The target was the host attachment protein of Alphaproteobacteria.

Target sequence: MKPVRTLVLIANEREARILENAGVGKGLAELSSLDASAINSEAIEYADTPGRSRAAPGTARHGFEPPTSERRQARDAFAAHVLDALHAQAAKGGHERLILAAPPKMLGELRGGLGQLADKVTGSLDKDIVKVPARDLPRHFEAIAAF

Starting binder: NPEEDFEIAFRSFKFSVLQVRAILKELRKARKGSKEFRKLMKELRRALRWLRKAFRRFIEALRAVQ

Predicted structure:
């Protein structure tokens, strides 16, 4: 019987790590990582998107989008790249379970884009644990998984 | 949402069964008294604790959809 494998995505709004567990007590091994500053270095994430600026005069103007809306847009763009990477890892096959960890807004965005991978989710943590070394990660998941 | 909770609980239960089965298969290959056998027994006890938790959550979720 082949090992029973789990795919683990850990993310916040600027970094993501994709890891694998190959069985009880086997810990987590990193498969890949992403950083928002290294992705789309050609296209910087800020308020120059055409449909979001002052493209439509004639309505009451507030002047500007708030800084929090720009932060939301950058989060959503990064989440899309993270989801692309997750789908690429999952397409290689061999994982029976998906587990997620991210702050609540990022977690919600990631869950919304899982598509068919949603059927593999068995748990999540609404925590930012991206900086935790891989050897220490199993303790953070102990309530939902035996790594 | 009780229906979604049930689906998640059922997935977790099925996965826990797969984990126990995989460990039992490896135990049959290991020589009794070896370091590997003792390690696999520790893993099995851990997986069985998870199987019990997953089963309880599954039953609770099933009751909530009825």
């Amino acid at each position: 019987m082949k090992p029973v494998r789990t795919l683990v995505l850990i993310a916040n709004e600027r970094e993501a790590r994709i890891l694998e567990n190959a069985g009880v007590g086997k810990g987590l091994a990193e498969l890949s990582s992403l950083d928002a500053s290294a992705i789309n270095s050609e296209a910087i994430e800020y308020a120059d998107t055409p449909g979001r600026s002052r493209a439509a005069p004639g309505t009451a103007r507030h002047g500007f989008e708030p800084p929090t809306s720009e932060r939301r847009q950058a989060r959503d763009a990064f989440a899309a790249h993270v989801l692309d990477a997750l789908h690429a890892q999952a397409a290689k096959g061999g994982h029976e379970r998906l587990i997620l960890a991210a702050p609540p807004k990022m977690l919600g965005e990631l869950r919304g884009g899982l598509g068919q991978l949603a059927d593999k989710v068995t748990g999540s943590l609404d925590k930012d644990i991206v900086k935790v070394p891989a050897r220490d990660l199993p303790r953070h998941f102990e309530a939902i998984a035996a790594f | 949402n009780p229906e979604e909770d049930f689906e998640i609980a059922f997935r977790s239960f099925k996965f826990s069964v797969l984990q126990v089965r995989a460990i039992l298969k490896e135990l049959r290959k290991a020589r009794k008294g070896s370091k590997e056998f003792r390690k696999l027994m520790k893993e099995l006890r851990r997986a069985l604790r998870w199987l019990r938790k997953a089963f309880r959550r599954f039953i609770e979720a099933l009751r909530a959809v009825q």

All structures, and every verdict on whether binding rose, fell or held, were computed rather than measured.

## Mutant 1

The binder's arginine 11 was changed to glutamine, serine 12 to valine, alanine 47 to valine and arginine 57 to histidine. Arg11 had hydrogen-bonded to the target backbone at Asp119 and Val121; the others only grazed the target. Carrying these substitutions, the binder was predicted to bind far worse than the baseline, the starting design. No reliable pose emerged. Losing Arg11's hydrogen bonds was a plausible cause, though not an isolated one.

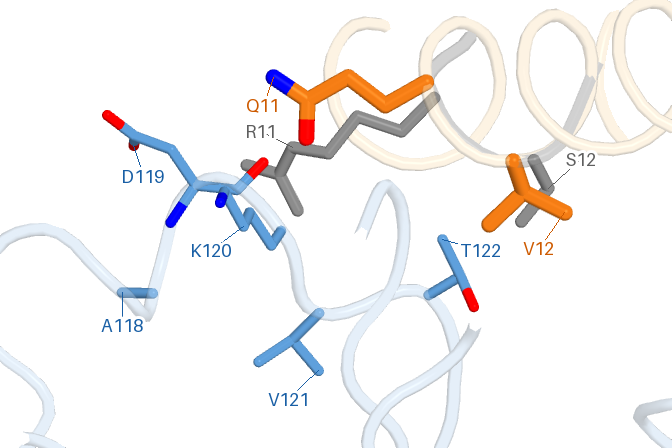
Arginine 11 to glutamine and serine 12 to valine, overlaid on the earlier pose near target Asp119, Val121 and Thr122, with old side chains gray, new ones orange and target residues blue. Dashes in these pictures mark polar contacts in a single prediction; only those that persist from model to model count as bonds in the text.

## Mutant 2

Serine 12 became threonine, phenylalanine 15 alanine and arginine 46 valine. On the target, Ser12 had brushed Thr122, Phe15 had rested on Val4, Glu96 and Arg97, and Arg46 on Val24 and Ala146. Once these were in place, predicted binding was far looser. The complex could not be modelled with confidence, perhaps because shorter side chains at 15 and 46 gave up too much surface.

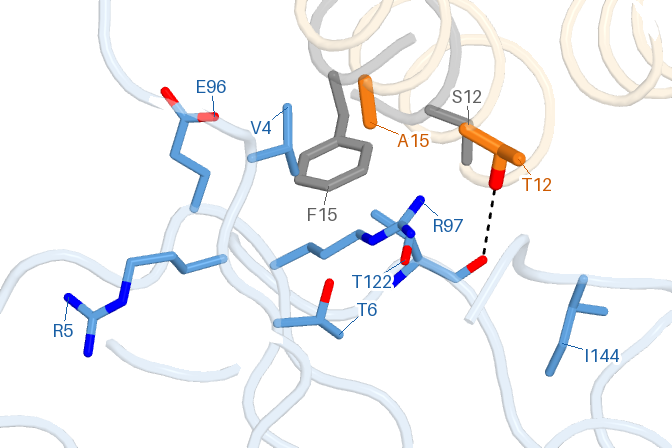
Phenylalanine 15 to alanine and serine 12 to threonine, near target Val4, Glu96, Arg97 and Thr122.

## Mutant 3

Arginine 21, which lay against target Met1, became phenylalanine. The prediction was a large regression from the baseline. Phe21 still met Met1, and the modest shifts elsewhere did not explain the loss.

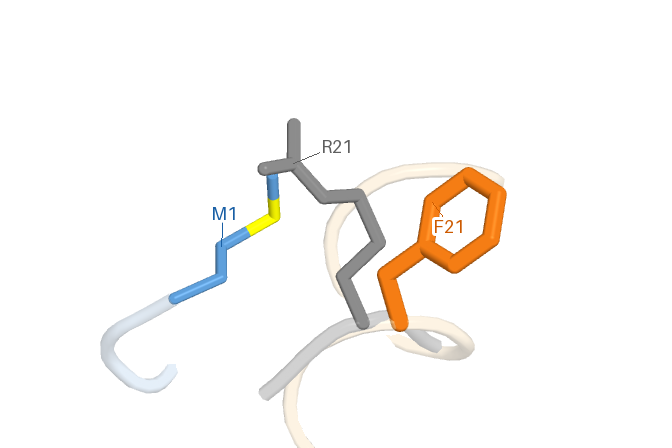
Arginine 21 to phenylalanine, beside target Met1.

## Mutant 4

Alanine 22, in slight contact with target Met1 and Val4, became tyrosine. Carrying it, the binder was predicted to bind better, and this became the baseline. Tyr22 lay along the target's Met1, Lys2 and Pro3, its broad ring probably covering surface that a methyl group could not reach. Binder Glu4 also gained a salt bridge to target Arg111.

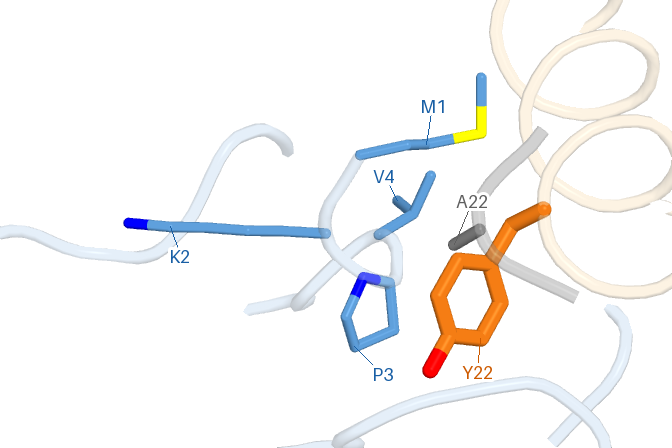
Alanine 22 to tyrosine, with target Met1, Lys2, Pro3 and Val4.

## Mutant 5

Lysine 25 became glutamate, arginine 46 leucine and tryptophan 50 valine. Lys25 had touched target Met1, Arg46 target Val24 and Gly25, and Trp50 the target's Ala143 to Ala146. With these substitutions, modelled binding tightened, and all were carried forward. Glu25 stayed on Met1, Leu46 met Ala146, Val50 covered Ala145 and Ala146, and binder Lys53 reached Ala143. Compact nonpolar groups may have suited this alanine-rich stretch, but no substitution could be credited alone.

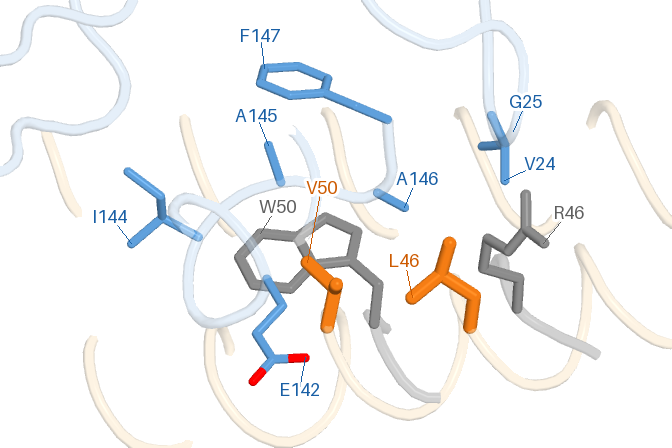
Tryptophan 50 to valine and arginine 46 to leucine, near target Val24, Gly25, Ala145 and Ala146.

## Mutant 6

Phenylalanine 15, lying against target Val4, Glu96, Arg97 and Thr122, became tyrosine. Predicted binding was essentially unchanged, and the baseline stayed. The ring kept the same partners, so the hydroxyl apparently added little.

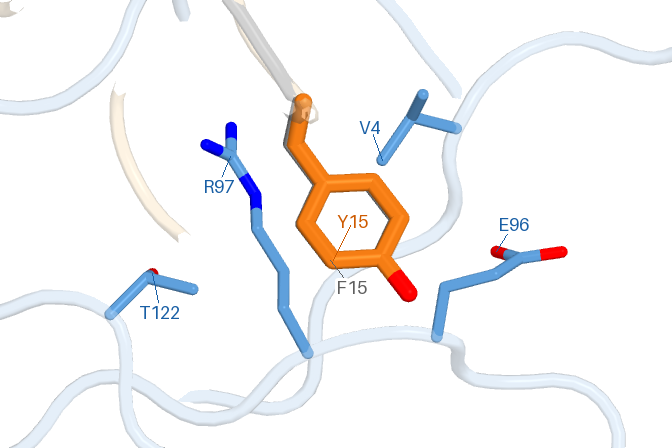
Phenylalanine 15 to tyrosine, with target Val4, Glu96, Arg97 and Thr122.

## Mutant 7

Aspartate 5 became glutamate, phenylalanine 15 tyrosine, glutamine 19 aspartate and glutamate 43 isoleucine. Asp5 had no lasting contact, and Phe15 sat as before; Gln19 had touched target Val4 and Val24, and Glu43 target Val24 and Gly25. Carrying this set, the binder was predicted to bind better and became the baseline.

Asp19 formed a salt bridge with target Arg97, Ile43 kept its predecessor's partners, Tyr15 left Thr122, and Glu5 remained free. Binder Glu25 gained a hydrogen bond to the Met1 backbone. The new charge pair was a likely contributor, although it was never tested alone.

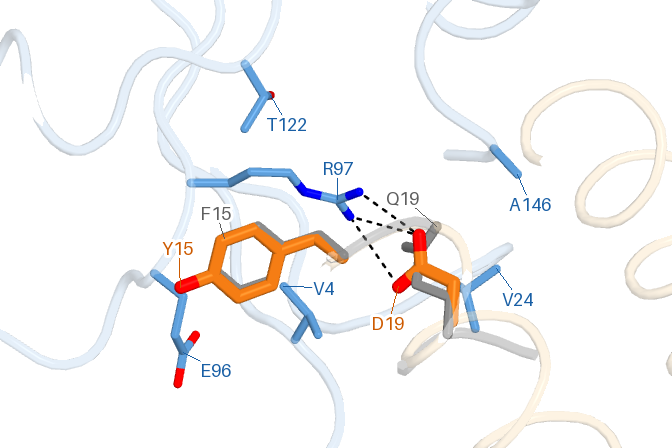
Phenylalanine 15 to tyrosine and glutamine 19 to aspartate, near target Val4, Val24, Glu96 and Arg97.

## Mutant 8

Serine 12 became glycine, leucine 46 lysine and valine 50 alanine. On the target, Ser12 had touched Thr122, Leu46 Glu142 and Ala146, and Val50 Ile144 to Ala146. Once altered, the binder was expected to bind much as before, and the baseline stayed. Gly12 and Lys46 made only glancing contact, and Ala50 kept just Ala145. A new salt bridge from binder Glu5 to target Arg111 may have compensated.

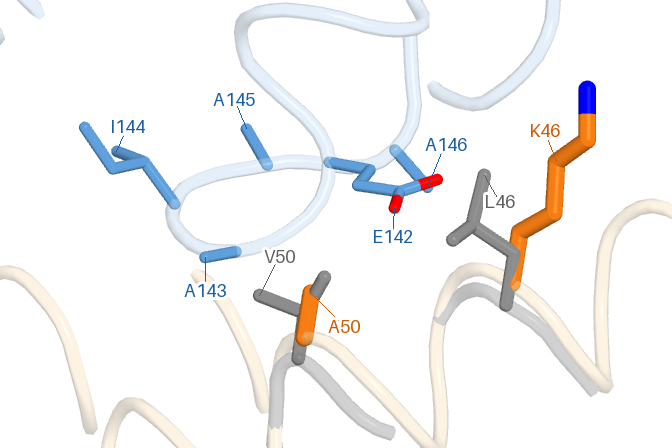
Valine 50 to alanine and leucine 46 to lysine, along target Glu142 to Ala146.

## Mutant 9

Tyrosine 22 reverted to alanine, glutamate 25 to lysine and valine 50 to tryptophan. Tyr22 had covered target Met1 to Pro3 and Val24, Glu25 had hydrogen-bonded to Met1, and Val50 had touched target Ile144 to Ala146. The computed result was a large regression. Ala22 and Lys25 scarcely reached the target, while Trp50 shifted to Ala143 and Ile144. Given mutant 4, losing the tyrosine probably contributed.

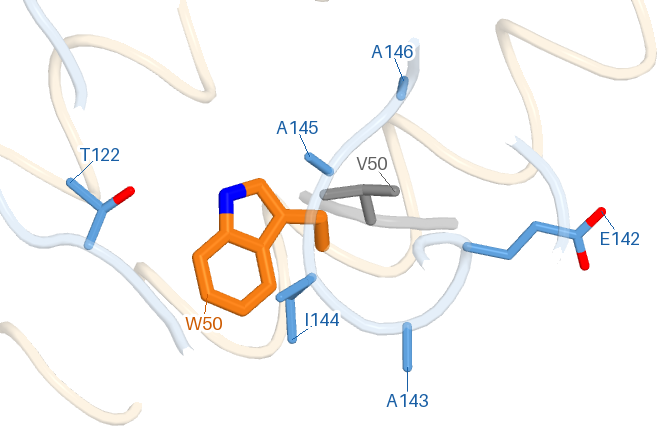
Valine 50 to tryptophan, near target Ala143 to Ala146.

## Mutant 10

Isoleucine 43, against target Val24 and Gly25, became threonine. Carrying it, the binder was predicted to bind like the baseline, which was retained. Thr43 lost Gly25 but kept Val24, suggesting that a smaller branched side chain sufficed.

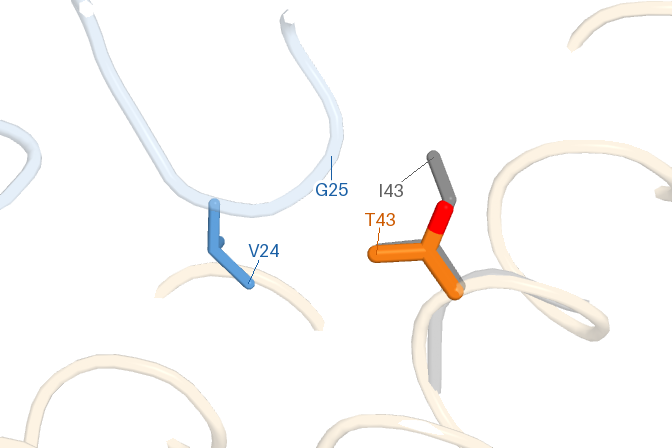
Isoleucine 43 to threonine, with target Val24 and Gly25.

## Mutant 11

Arginine 11, hydrogen-bonded to the target backbone at Ala118, Asp119 and Val121, became isoleucine. With this substitution, modelled binding was looser. Ile11 merely brushed target Thr122. Arginine's long arm can deliver hydrogen-bond donors to exposed backbone carbonyls, and isoleucine's inability to do so probably explained the loss.

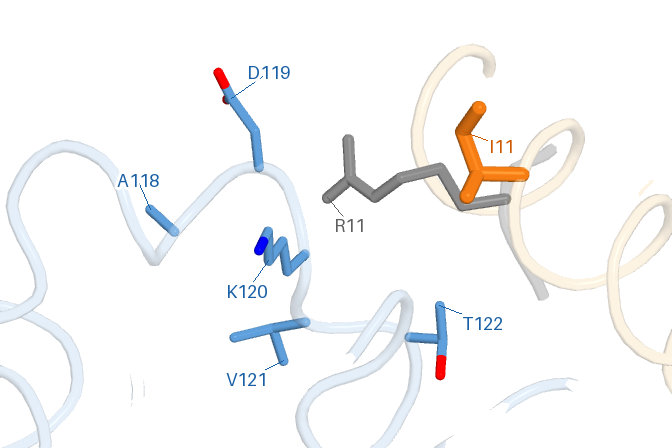
Arginine 11 to isoleucine, beside target Ala118 to Thr122.

## Mutant 12

Tyrosine 15, resting on target Val4, Glu96 and Arg97, became lysine. The prediction showed no appreciable change, and the baseline stayed. Lys15 lost Val4 but still lay along Glu96 and Arg97, its long aliphatic stem perhaps standing in for the ring.

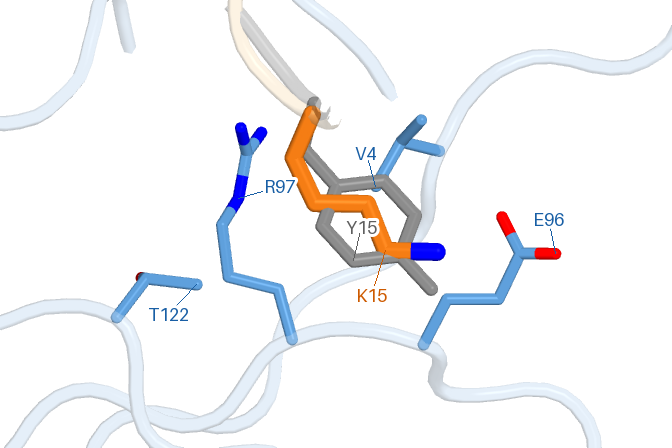
Tyrosine 15 to lysine, with target Val4, Glu96 and Arg97.

## Mutant 13

Aspartate 19 became glutamine, tyrosine 22 alanine and leucine 46 arginine. On the target, Asp19 had paired with Arg97, Tyr22 had covered Met1 to Pro3 and Val24, and Leu46 had touched Glu142 and Ala146. Carrying these reversions, the binder was predicted to bind far worse. Gln19 offered Arg97 a hydrogen bond in place of the salt bridge, and Ala22 and Arg46 made only faint contact. Suspicion again fell on the missing tyrosine, though not exclusively.

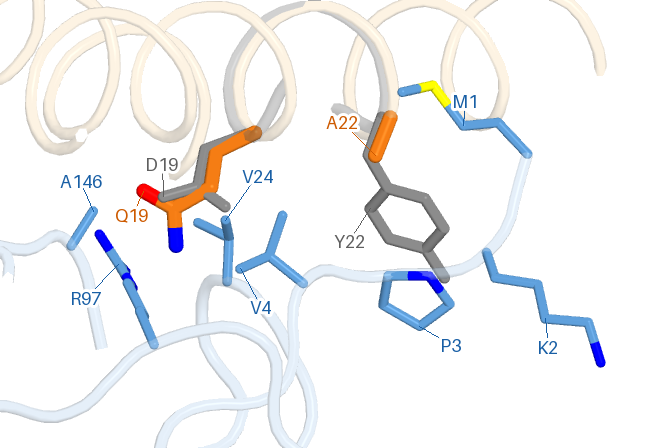
Aspartate 19 to glutamine and tyrosine 22 to alanine, near target Met1 to Val4, Val24 and Arg97.

## Mutant 14

Glutamate 25, hydrogen-bonded to the backbone of target Met1, became aspartate. Once it was shortened, predicted binding was about as before, and the baseline stayed. Asp25 touched Met1 without the hydrogen bond, which therefore seemed dispensable.

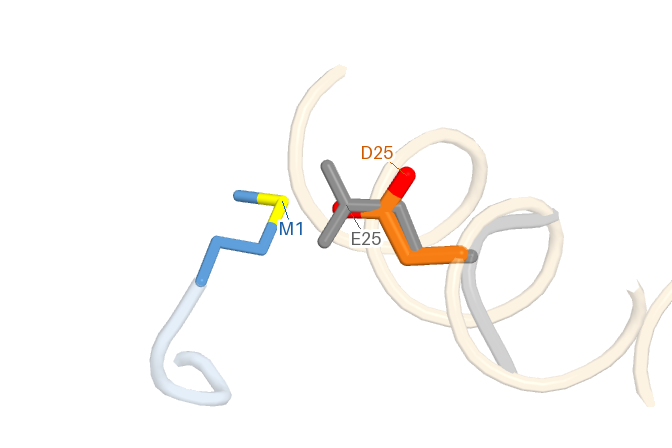
Glutamate 25 to aspartate, beside target Met1.

## Mutant 15

Leucine 18 became lysine, arginine 21 methionine and leucine 46 lysine. On the target, Leu18 had touched Met1 and Val4, Arg21 Met1, and Leu46 Glu142 and Ala146. The computed outcome was little change, and the baseline stayed. Lys18 kept Val4 and formed a salt bridge with target Glu96, possibly offsetting lost packing. Met21 remained on Met1, while Lys46 only skimmed the target's C-terminus.

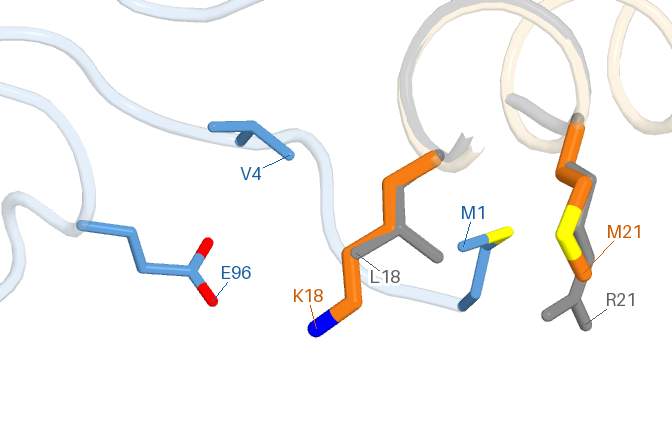
Leucine 18 to lysine and arginine 21 to methionine, near target Met1, Val4 and Glu96.

## Mutant 16

Tyrosine 15 became asparagine, leucine 18 glutamate and valine 50 glutamine. On the target, Tyr15 had touched Val4, Glu96 and Arg97, Leu18 Met1 and Val4, and Val50 Ile144 to Ala146. Carrying these substitutions, the binder was predicted to bind far worse. Asn15 kept only Arg97, Gln50 lost Ile144, and Glu18 sat close to the like-charged Glu96. Repulsion and reduced packing probably combined.

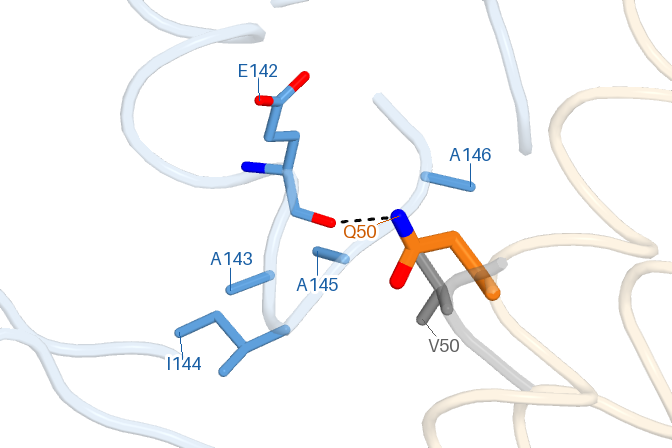
Valine 50 to glutamine, along target Glu142 to Ala146.

## The final design

Mutant 7, which retained the substitutions of mutants 4 and 5, was the best overall, with a confidently modelled interface and far better predicted binding than the start.

Final binder: NPEEEFEIAFRSFKYSVLDVRYILEELRKARKGSKEFRKLMKILRLALRVLRKAFRRFIEALRAVQ

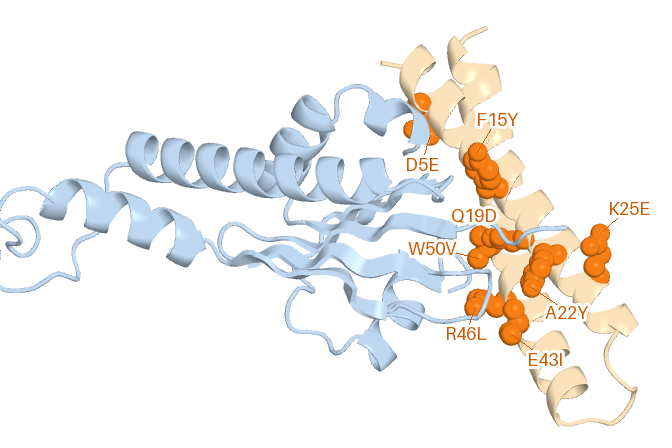
The final complex, with the target pale blue, the binder pale orange and side chains differing from the start as orange spheres.

The predictions favored two anchors on the binder's first helix: arginine at 11, bonding to the target backbone at Ala118, Asp119 and Val121, and tyrosine at 22, covering the target's N-terminus. Between them, position 15 accepted a ring or a long lysine against target Glu96 and Arg97. Aspartate at 19, facing Arg97, and leucine or lysine at 18 also fitted, on evidence from combined substitutions, while 25 took either acidic residue.

On the second helix, the predictions leaned toward compact side chains: isoleucine or threonine at 43 against target Val24, and, less certainly, leucine at 46 and valine or alanine at 50 against the target's C-terminal stretch. They argued against replacing Arg11, returning 22 to alanine or placing phenylalanine at 21 and, more tentatively, against a short residue at 15 or a negative charge at 18 beside target Glu96.